# Fitting a helical minibinder to shikimate kinase

Shikimate kinase from a Cyclobacteriaceae bacterium poses a problem of mixed chemistry. At the site considered here, glycine-rich loops and nonpolar patches lie among side chains of both charges. A binder has to cover the greasy surfaces while compensating any polar group that it takes out of water.

Target sequence: MPKIFIIGMPGSGKSTIGELLADRLGLPFFDLDEVIVEQEGASVSSIFEVEGEKYFREVESENLKDVTGQNESFVMATGGGSPCYHSGMEWMNEHGTTVFIDVSPEVLIERTSRQKDRPLLKANPRERVNQLYEERIHIYQKAQIHVQAEGLSVEELVEQLREKLDPFF

Starting binder, a 75-residue design that meets the target with two helices: QLTAEEYKDILDFLSELIFYLRRELAKAKKEGDSSSSKEKIKELIAELDYLKDLMEDVEEEYEEAKEEEERRRRQ

Structure prediction before any mutation:
Amino acid sequence: MPKIFIIGMPGSGKSTIGELLADRLGLPFFDLDEVIVEQEGASVSSIFEVEGEKYFREVESENLKDVTGQNESFVMATGGGSPCYHSGMEWMNEHGTTVFIDVSPEVLIERTSRQKDRPLLKANPRERVNQLYEERIHIYQKAQIHVQAEGLSVEELVEQLREKLDPFF
Amino acid sequence: QLTAEEYKDILDFLSELIFYLRRELAKAKKEGDSSSSKEKIKELIAELDYLKDLMEDVEEEYEEAKEEEERRRRQ
Repeated sequence: MPKIFIIGMPGSGKSTIGELLADRLGLPFFDLDEVIVEQEGASVSSIFEVEGEKYFREVESENLKDVTGQNESFVMATGGGSPCYHSGMEWMNEHGTTVFIDVSPEVLIERTSRQKDRPLLKANPRERVNQLYEERIHIYQKAQIHVQAEGLSVEELVEQLREKLDPFF
Repeated sequence: QLTAEEYKDILDFLSELIFYLRRELAKAKKEGDSSSSKEKIKELIAELDYLKDLMEDVEEEYEEAKEEEERRRRQ
């Protein structure tokens, strides 16, 4: 029974892609941030403001492991930082199949700029996306399956993922 | 108007960017007392204040979009 972890930069569409993939595979879908929000009774931003990043990363790691241990199969959309803390990448590779949705910094800048009325990245959007990308790309590259999302529809991307995962279905 | 999923992608990015910038602020404070460090600290604080306010607004829009989409599915 497969346990599939969707990994990638924030803003890469992990939840959208993961949910459609789970539907196509007939598997339950989990969004790790929503699991955390439900368990803590507070939004991610509120958890960070009240408790701080260290606490958030501990809760993130605990929920990742709890969902994985309590369910025989799933597709899980992880947070952009989930692989980067508490050896999350190594742990996920040991307990299931990791899928990196590879989206270039240029595409991420475009996606984060769609809200025209209130500029999301008023100060240095390209620099900020590049900084996060460079901090994390070497960890994401350790995923077992990589797909390049640029130039593909969500449907095309999910079909590629289904094909790469299908040998054991 | 954005979909709930588009707002969620924006929130995901804002959360991680705010985490990143707070770590950068902590580093700048630790590195010392130069005038360039003080300028960097001031700029980071202003950026964080802007992003926090934006995130609260986007969270409200996300919840509204979610509720509207759920109403449409029930009809």

All structures and outcomes here are model predictions, so experiments could show different effects on binding. Each candidate is built on the best design so far, called the reference, and compared with it. Substitutions always refer to the binder.

## The rim of the site

The first candidate is p.Arg22Glu + p.Lys52Leu. Both original residues form salt bridges with target Glu49, and Arg22 also rests on target Phe48. The candidate outperforms the starting design in silico and becomes the reference. Glu22 has no lasting target contact in this model, and Leu52 only grazes Glu49. Exposed salt bridges often contribute little, which may make these expendable, but the contacts neither explain the gain nor show which substitution supplies it.

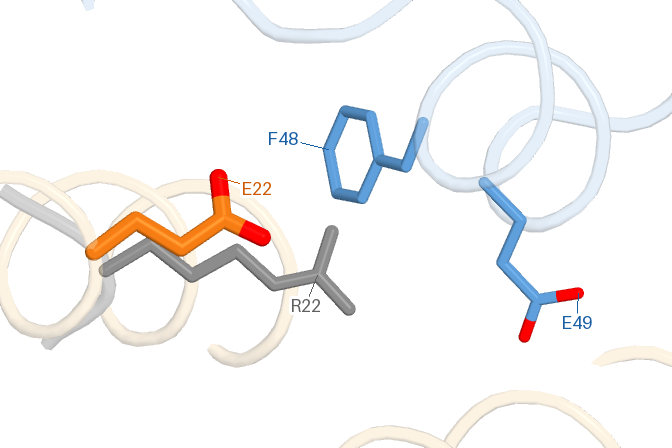
Binder p.Arg22Glu beside target Phe48 and Glu49, with the old side chain in gray, the new one in orange and target residues in blue. Here and below, any dashes link polar atoms that lie close in one sampled model; the text follows the consensus of the predictions, so the two can differ.

With p.Tyr20Phe, a ring lying against target Gln131 and Leu132 loses its hydroxyl. The result is a tie in silico, and the reference stays. Phe20 keeps the same neighbors, suggesting that the hydroxyl adds little.

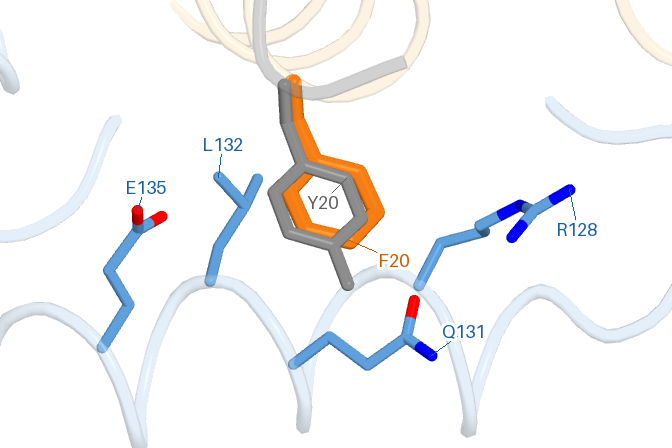
Binder p.Tyr20Phe with target Arg128, Gln131, Leu132 and Glu135.

Next comes p.Arg23His + p.Tyr50Gln. Arg23 pairs with target Glu53 and Glu135 and hydrogen-bonds to target Tyr85. Tyr50 lies on target Lys122 and hydrogen-bonds to the target backbone at Pro119. This combination underperforms in silico. His23 hydrogen-bonds to Glu53 and Tyr85 but makes no salt bridge, while Gln50 retains Lys122 and loses the backbone bond. Either loss could be responsible.

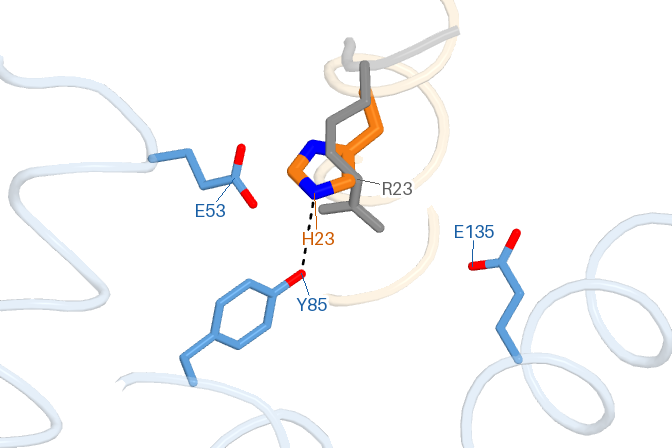
Binder p.Arg23His with target Glu53, Tyr85 and Glu135.

## Helix 1 along the target's loops

In p.Asp9Asn + p.Asp12His, two carboxylates are replaced. Asp9 touches target Gly11. Asp12 sits on target Pro10, close to target Asp33, and engages the target's Lys14 charge and Gly80 backbone. In silico, the pair underperforms the reference. Asn9 still touches Gly11, but His12 trades its contacts for a hydrogen bond to Asp33. Glycine-rich loops beside a lysine commonly hold anions, so removing negative charge is a plausible cause, though the substitutions cannot be judged separately.

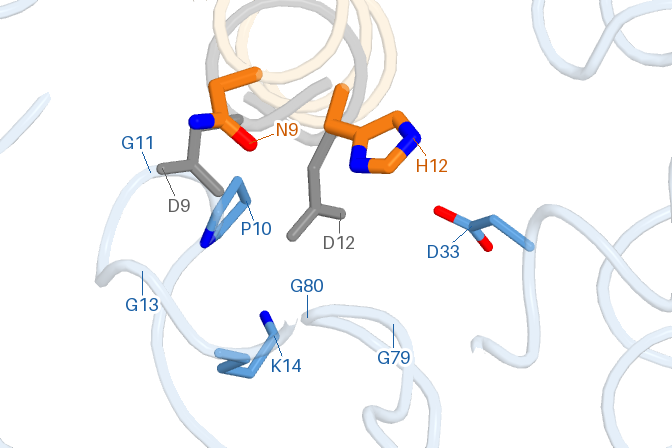
Binder p.Asp9Asn + p.Asp12His with target Pro10, Gly11, Lys14, Asp33 and Gly80.

The substitution p.Glu5Gln neutralizes a residue that leans on target Thr16, near the like charge of target Glu19. Performance in silico is essentially unchanged, and Glu5 is kept. Gln5 adds a hydrogen bond to Thr16 and removes the repulsion, but both effects seem minor at this end of the helix.

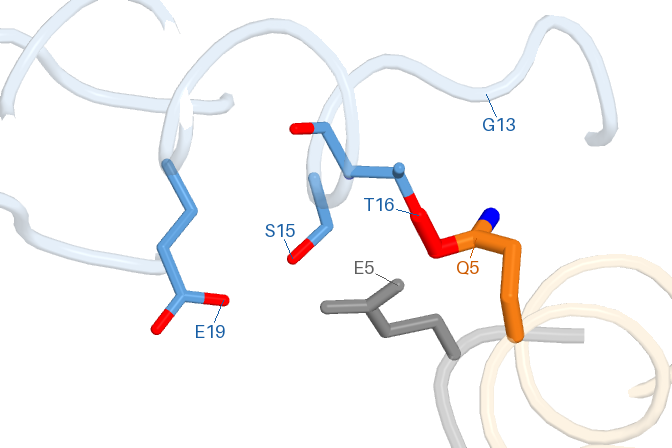
Binder p.Glu5Gln with target Gly13, Ser15, Thr16 and Glu19.

Binder Leu14 rests against target Leu120, and p.Leu14Phe enlarges it. The candidate underperforms in silico. The model cannot place this binder reliably, so there are no new contacts to read. A rigid ring may need more room than the position offers.

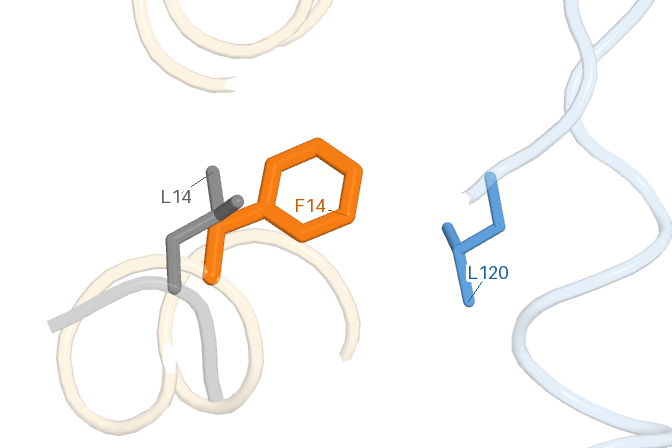
Binder p.Leu14Phe beside target Leu120.

The candidate p.Asp12Pro + p.Leu44Phe alters the aspartate held by target Lys14 and Gly80, along with a helix 2 leucine that just reaches target Arg128. It underperforms the reference in silico. Phe44 packs against Arg128, but Pro12 merely brushes target Asp33, and binder Asp9 loses touch with target Gly11. Proline removes the charge and tends to distort helices, making it the likelier culprit, although it is not tested alone.

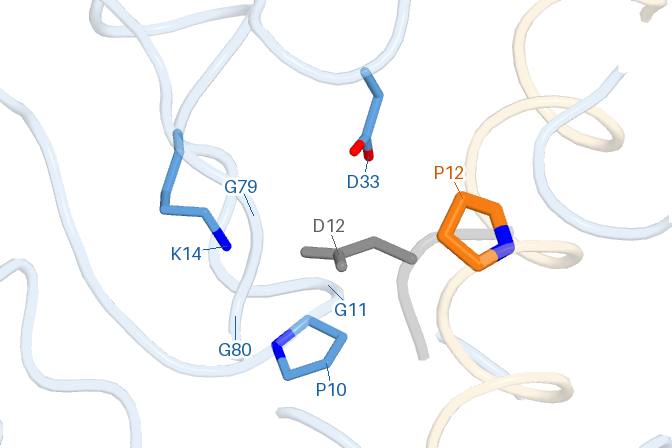
Binder p.Asp12Pro with target Pro10, Gly11, Lys14, Asp33 and Gly80.

With p.Leu14Ser, the side chain facing target Leu120 becomes small and polar. This candidate matches the reference in silico and is not carried forward. Ser14 hardly reaches Leu120, while binder Phe13 and Leu17 pick up target Leu108 and Leu121, respectively. Together with the phenylalanine result, this suggests that position 14 tolerates lost bulk better than added bulk.

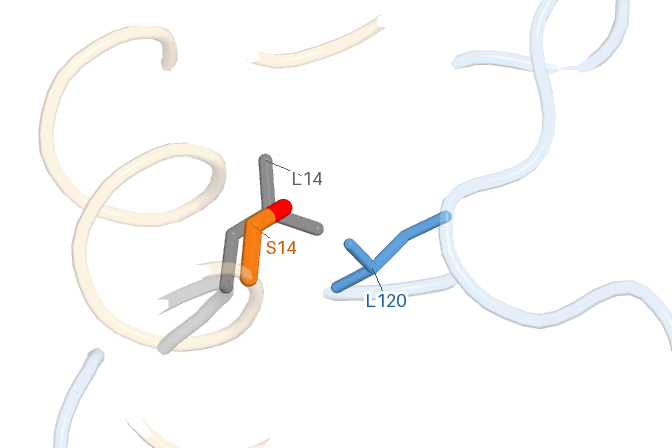
Binder p.Leu14Ser beside target Leu120.

## Nonpolar patches and neighboring charges

On helix 2, p.Leu54Glu replaces a leucine packed against target Arg118 and Leu120. The two designs come out about level in silico, so the leucine stays. Glu54 gives up Leu120 and forms a salt bridge with Arg118, while binder Asp53 loses its own bridge to that arginine. The exchange appears to be roughly even.

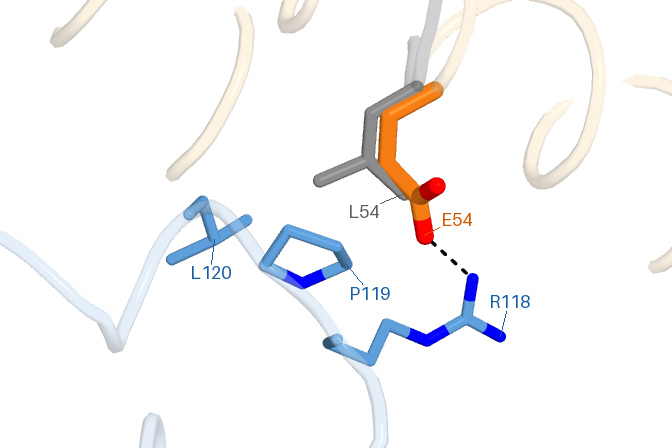
Binder p.Leu54Glu with target Arg118, Pro119 and Leu120.

Binder Phe19 nestles among target Phe48, Glu53, Phe56 and Arg57, and p.Phe19Arg puts a positive charge there. The candidate underperforms in silico by a wide margin. No trustworthy bound arrangement emerges. Although Glu53 offers an opposite charge, the pocket probably favors a nonpolar ring, and Arg57 could repel the newcomer.

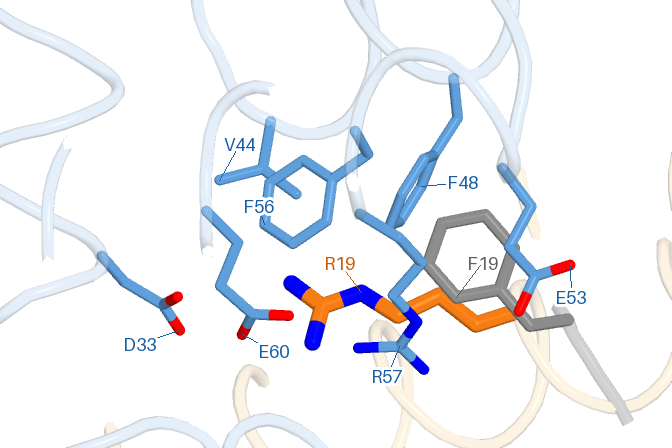
Binder p.Phe19Arg with target Phe48, Glu53, Phe56 and Arg57.

In p.Phe13Pro + p.Tyr50Asp, two aromatic residues change. Phe13 fills a hollow lined by target Pro10, Thr112, Leu120, Leu121, Val129 and Leu132, while Tyr50 contacts target Pro119 and Lys122. In silico, this design underperforms severely. Its position on the target is uncertain. Emptying a hydrophobic hollow and putting proline in a helix could each be costly, but Asp50 may share the blame.

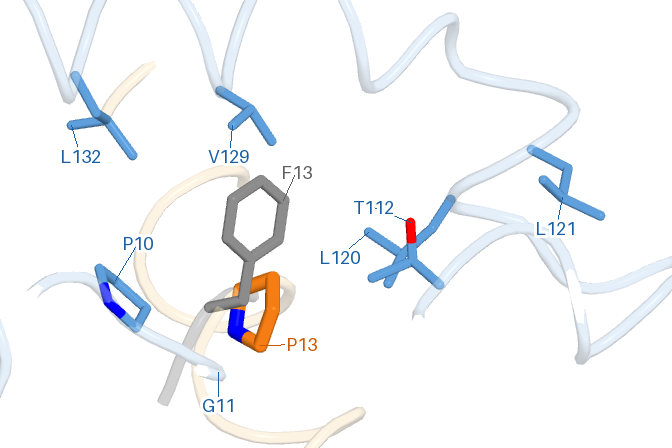
Binder p.Phe13Pro with target Pro10, Thr112, Leu120, Leu121, Val129 and Leu132.

The substitution p.Asp9Glu lengthens the acid beside target Gly11 by one methylene group. It underperforms in silico. Glu9 leaves Gly11 and hydrogen-bonds to the target backbone at Gly13. Since the charge is preserved, the loop seems sensitive to where the carboxylate sits.

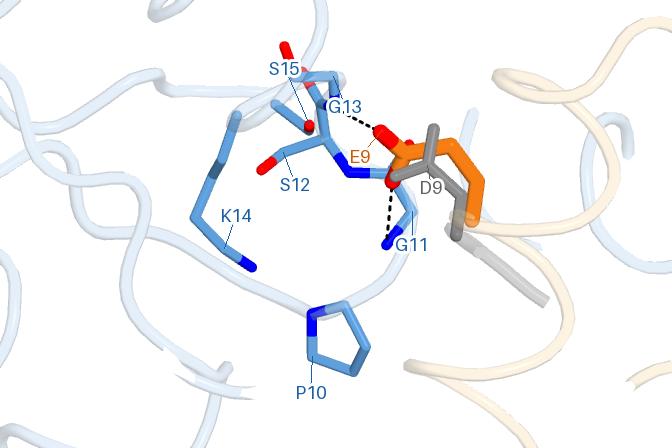
Binder p.Asp9Glu with the target loop from Pro10 to Ser15.

A charge reversal, p.Glu16Lys, affects a residue that lies on target Pro10 and bridges target Arg57 and Arg136, with target Glu60 nearby. The candidate heavily underperforms the reference in silico. The prediction fails to settle on a dependable complex. A lysine between these arginines would presumably turn attraction into repulsion.

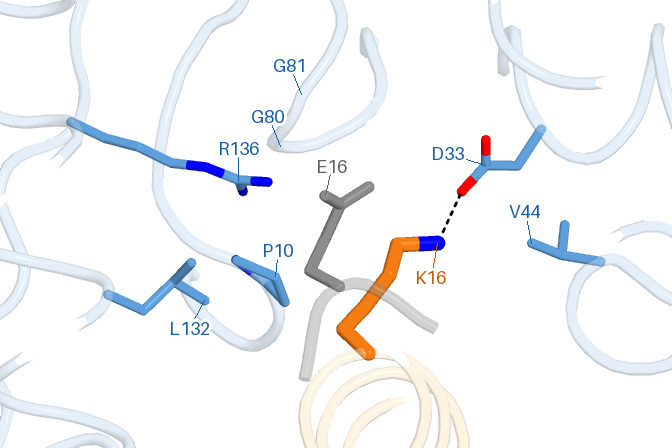
Binder p.Glu16Lys with target Pro10, Gly80, Gly81 and Arg136.

## The middle of helix 2

Binder Leu48 has no persistent contact with the target, and p.Leu48Thr makes it smaller and more polar. This candidate outperforms the reference in silico and takes its place. Thr48 also stays clear of the target, and the salt bridge from binder Asp53 to target Arg118 disappears. The contacts do not explain the gain, which might arise from how the binder's helices fit together.

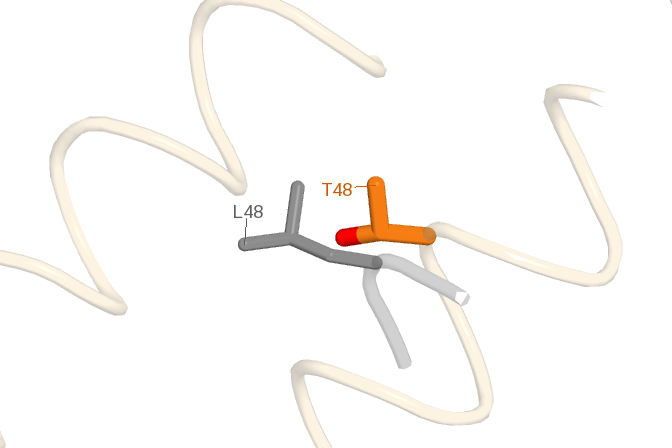
Binder p.Leu48Thr, with no target residue close enough to be drawn.

Next, p.Asp53Lys reverses the charge of a residue that now has no regular partner on the target. The design outperforms the reference in silico and is carried forward. Lys53 finds no steady partner either, so any explanation is indirect. Lysine favors helices more than aspartate does, and it may also offset the binder's many acidic residues.

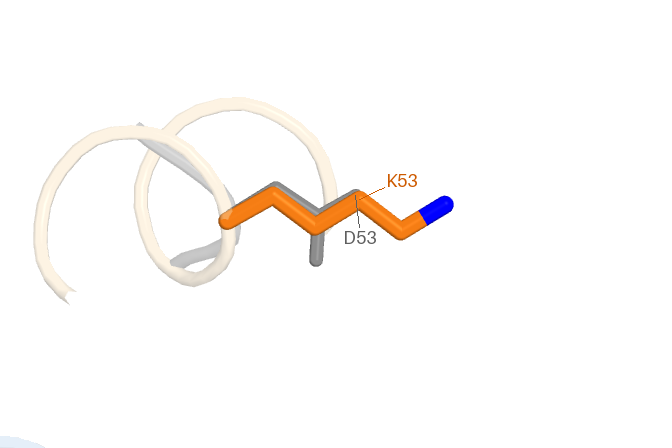
Binder p.Asp53Lys, with no target residue near enough to show.

## The surface around target Arg57

The candidate p.Phe19Tyr + p.Leu51Trp enlarges two side chains. Phe19 occupies the pocket formed by target Phe48, Glu53, Phe56 and Arg57, and Leu51 lightly touches target Leu120. The pair underperforms sharply in silico. Tyr19 gains hydrogen bonds to target Glu53 and Tyr85 but loses Phe56, while Trp51 packs against target Leu120 and Ala123. New contacts evidently do not guarantee a better design, though this pairing cannot show which substitution does the harm.

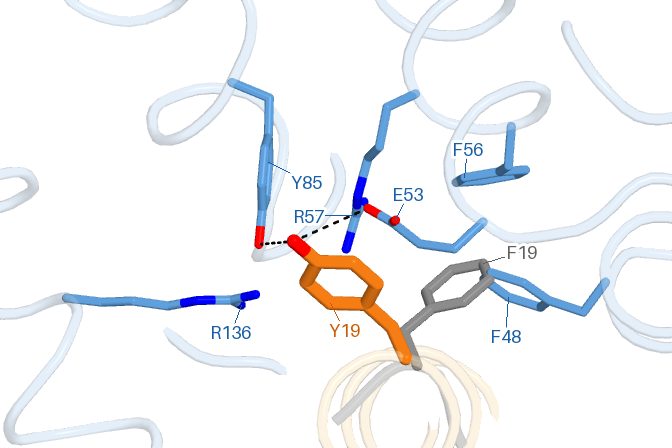
Binder p.Phe19Tyr with target Phe48, Glu53, Phe56, Arg57 and Tyr85.

With p.Glu16Asp, the acid between target Arg57 and Arg136 is shortened. In the current reference, Glu16 also touches target Pro10 and Gly80 and hydrogen-bonds to the target backbone at Gly81. In silico, the candidate underperforms by a large margin. Asp16 keeps the salt bridges but loses both glycines. Read alongside the lysine result, this suggests that the position needs both negative charge and the reach of glutamate.

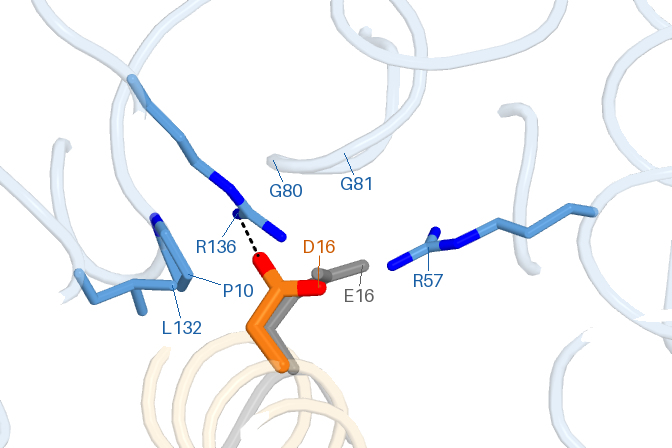
Binder p.Glu16Asp with target Pro10, Arg57, Gly80, Gly81 and Arg136.

Tested alone, p.Phe19Tyr adds just a hydroxyl to the ring held by target Phe48, Glu53, Phe56 and Arg57. It greatly underperforms the reference in silico. The model offers no reliable placement for the binder. Tyrosine is thus enough to cause a large drop without Trp51. As with arginine, the pocket seems to accommodate a longer, polar side chain poorly.

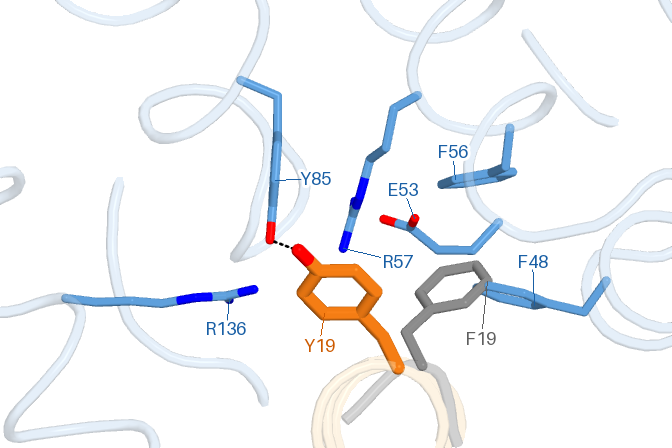
Binder p.Phe19Tyr on its own, with target Phe48, Glu53, Phe56, Arg57 and Tyr85.

## What this target asks of a binder

The best design carries p.Arg22Glu + p.Leu48Thr + p.Lys52Leu + p.Asp53Lys and far outperforms the starting binder in silico. Its interface is predicted with confidence, and in this model Glu22 touches target Phe48 while Leu52 packs against target Ser45, Phe48 and Glu49.

Final sequence: QLTAEEYKDILDFLSELIFYLERELAKAKKEGDSSSSKEKIKELIAETDYLLKLMEDVEEEYEEAKEEEERRRRQ

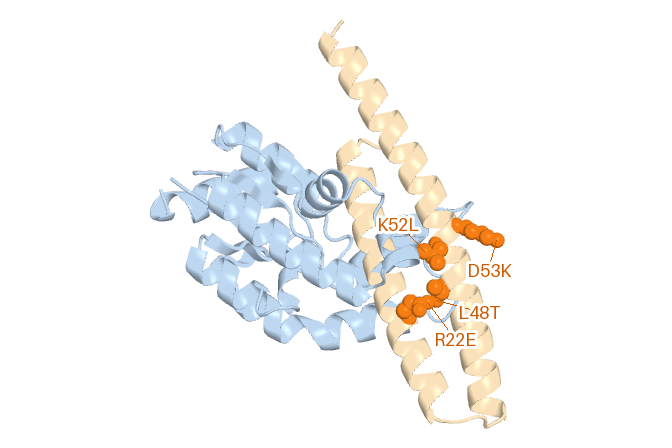
The whole final complex, with the target in pale blue, the binder in pale orange and side chains that differ from the start as orange spheres.

The predictions favor an interface carried by helix 1. The clearest preferences are phenylalanine at binder position 19, against target Phe48 and Phe56, and glutamate at position 16, reaching the target's Arg57, Arg136 and Gly81 backbone. Position 9 prefers aspartate to glutamate beside the glycine-rich loop. Binder Asp12 near target Lys14, Phe13 in the hydrophobic hollow, Arg23 at the acidic rim and Tyr50 by target Pro119 also look worth keeping, though each is changed only in combination.

Binder positions 5, 20 and 54 accept the alternatives tried, and position 14 accepts serine. The gains come from the rim pair Glu22 and Leu52, and from Thr48 and Lys53, which lie off the contact surface. The predictions argue against a polar or charged group at position 19, a shorter or positive side chain at 16, a bulky ring at 14 and, less certainly, proline within helix 1.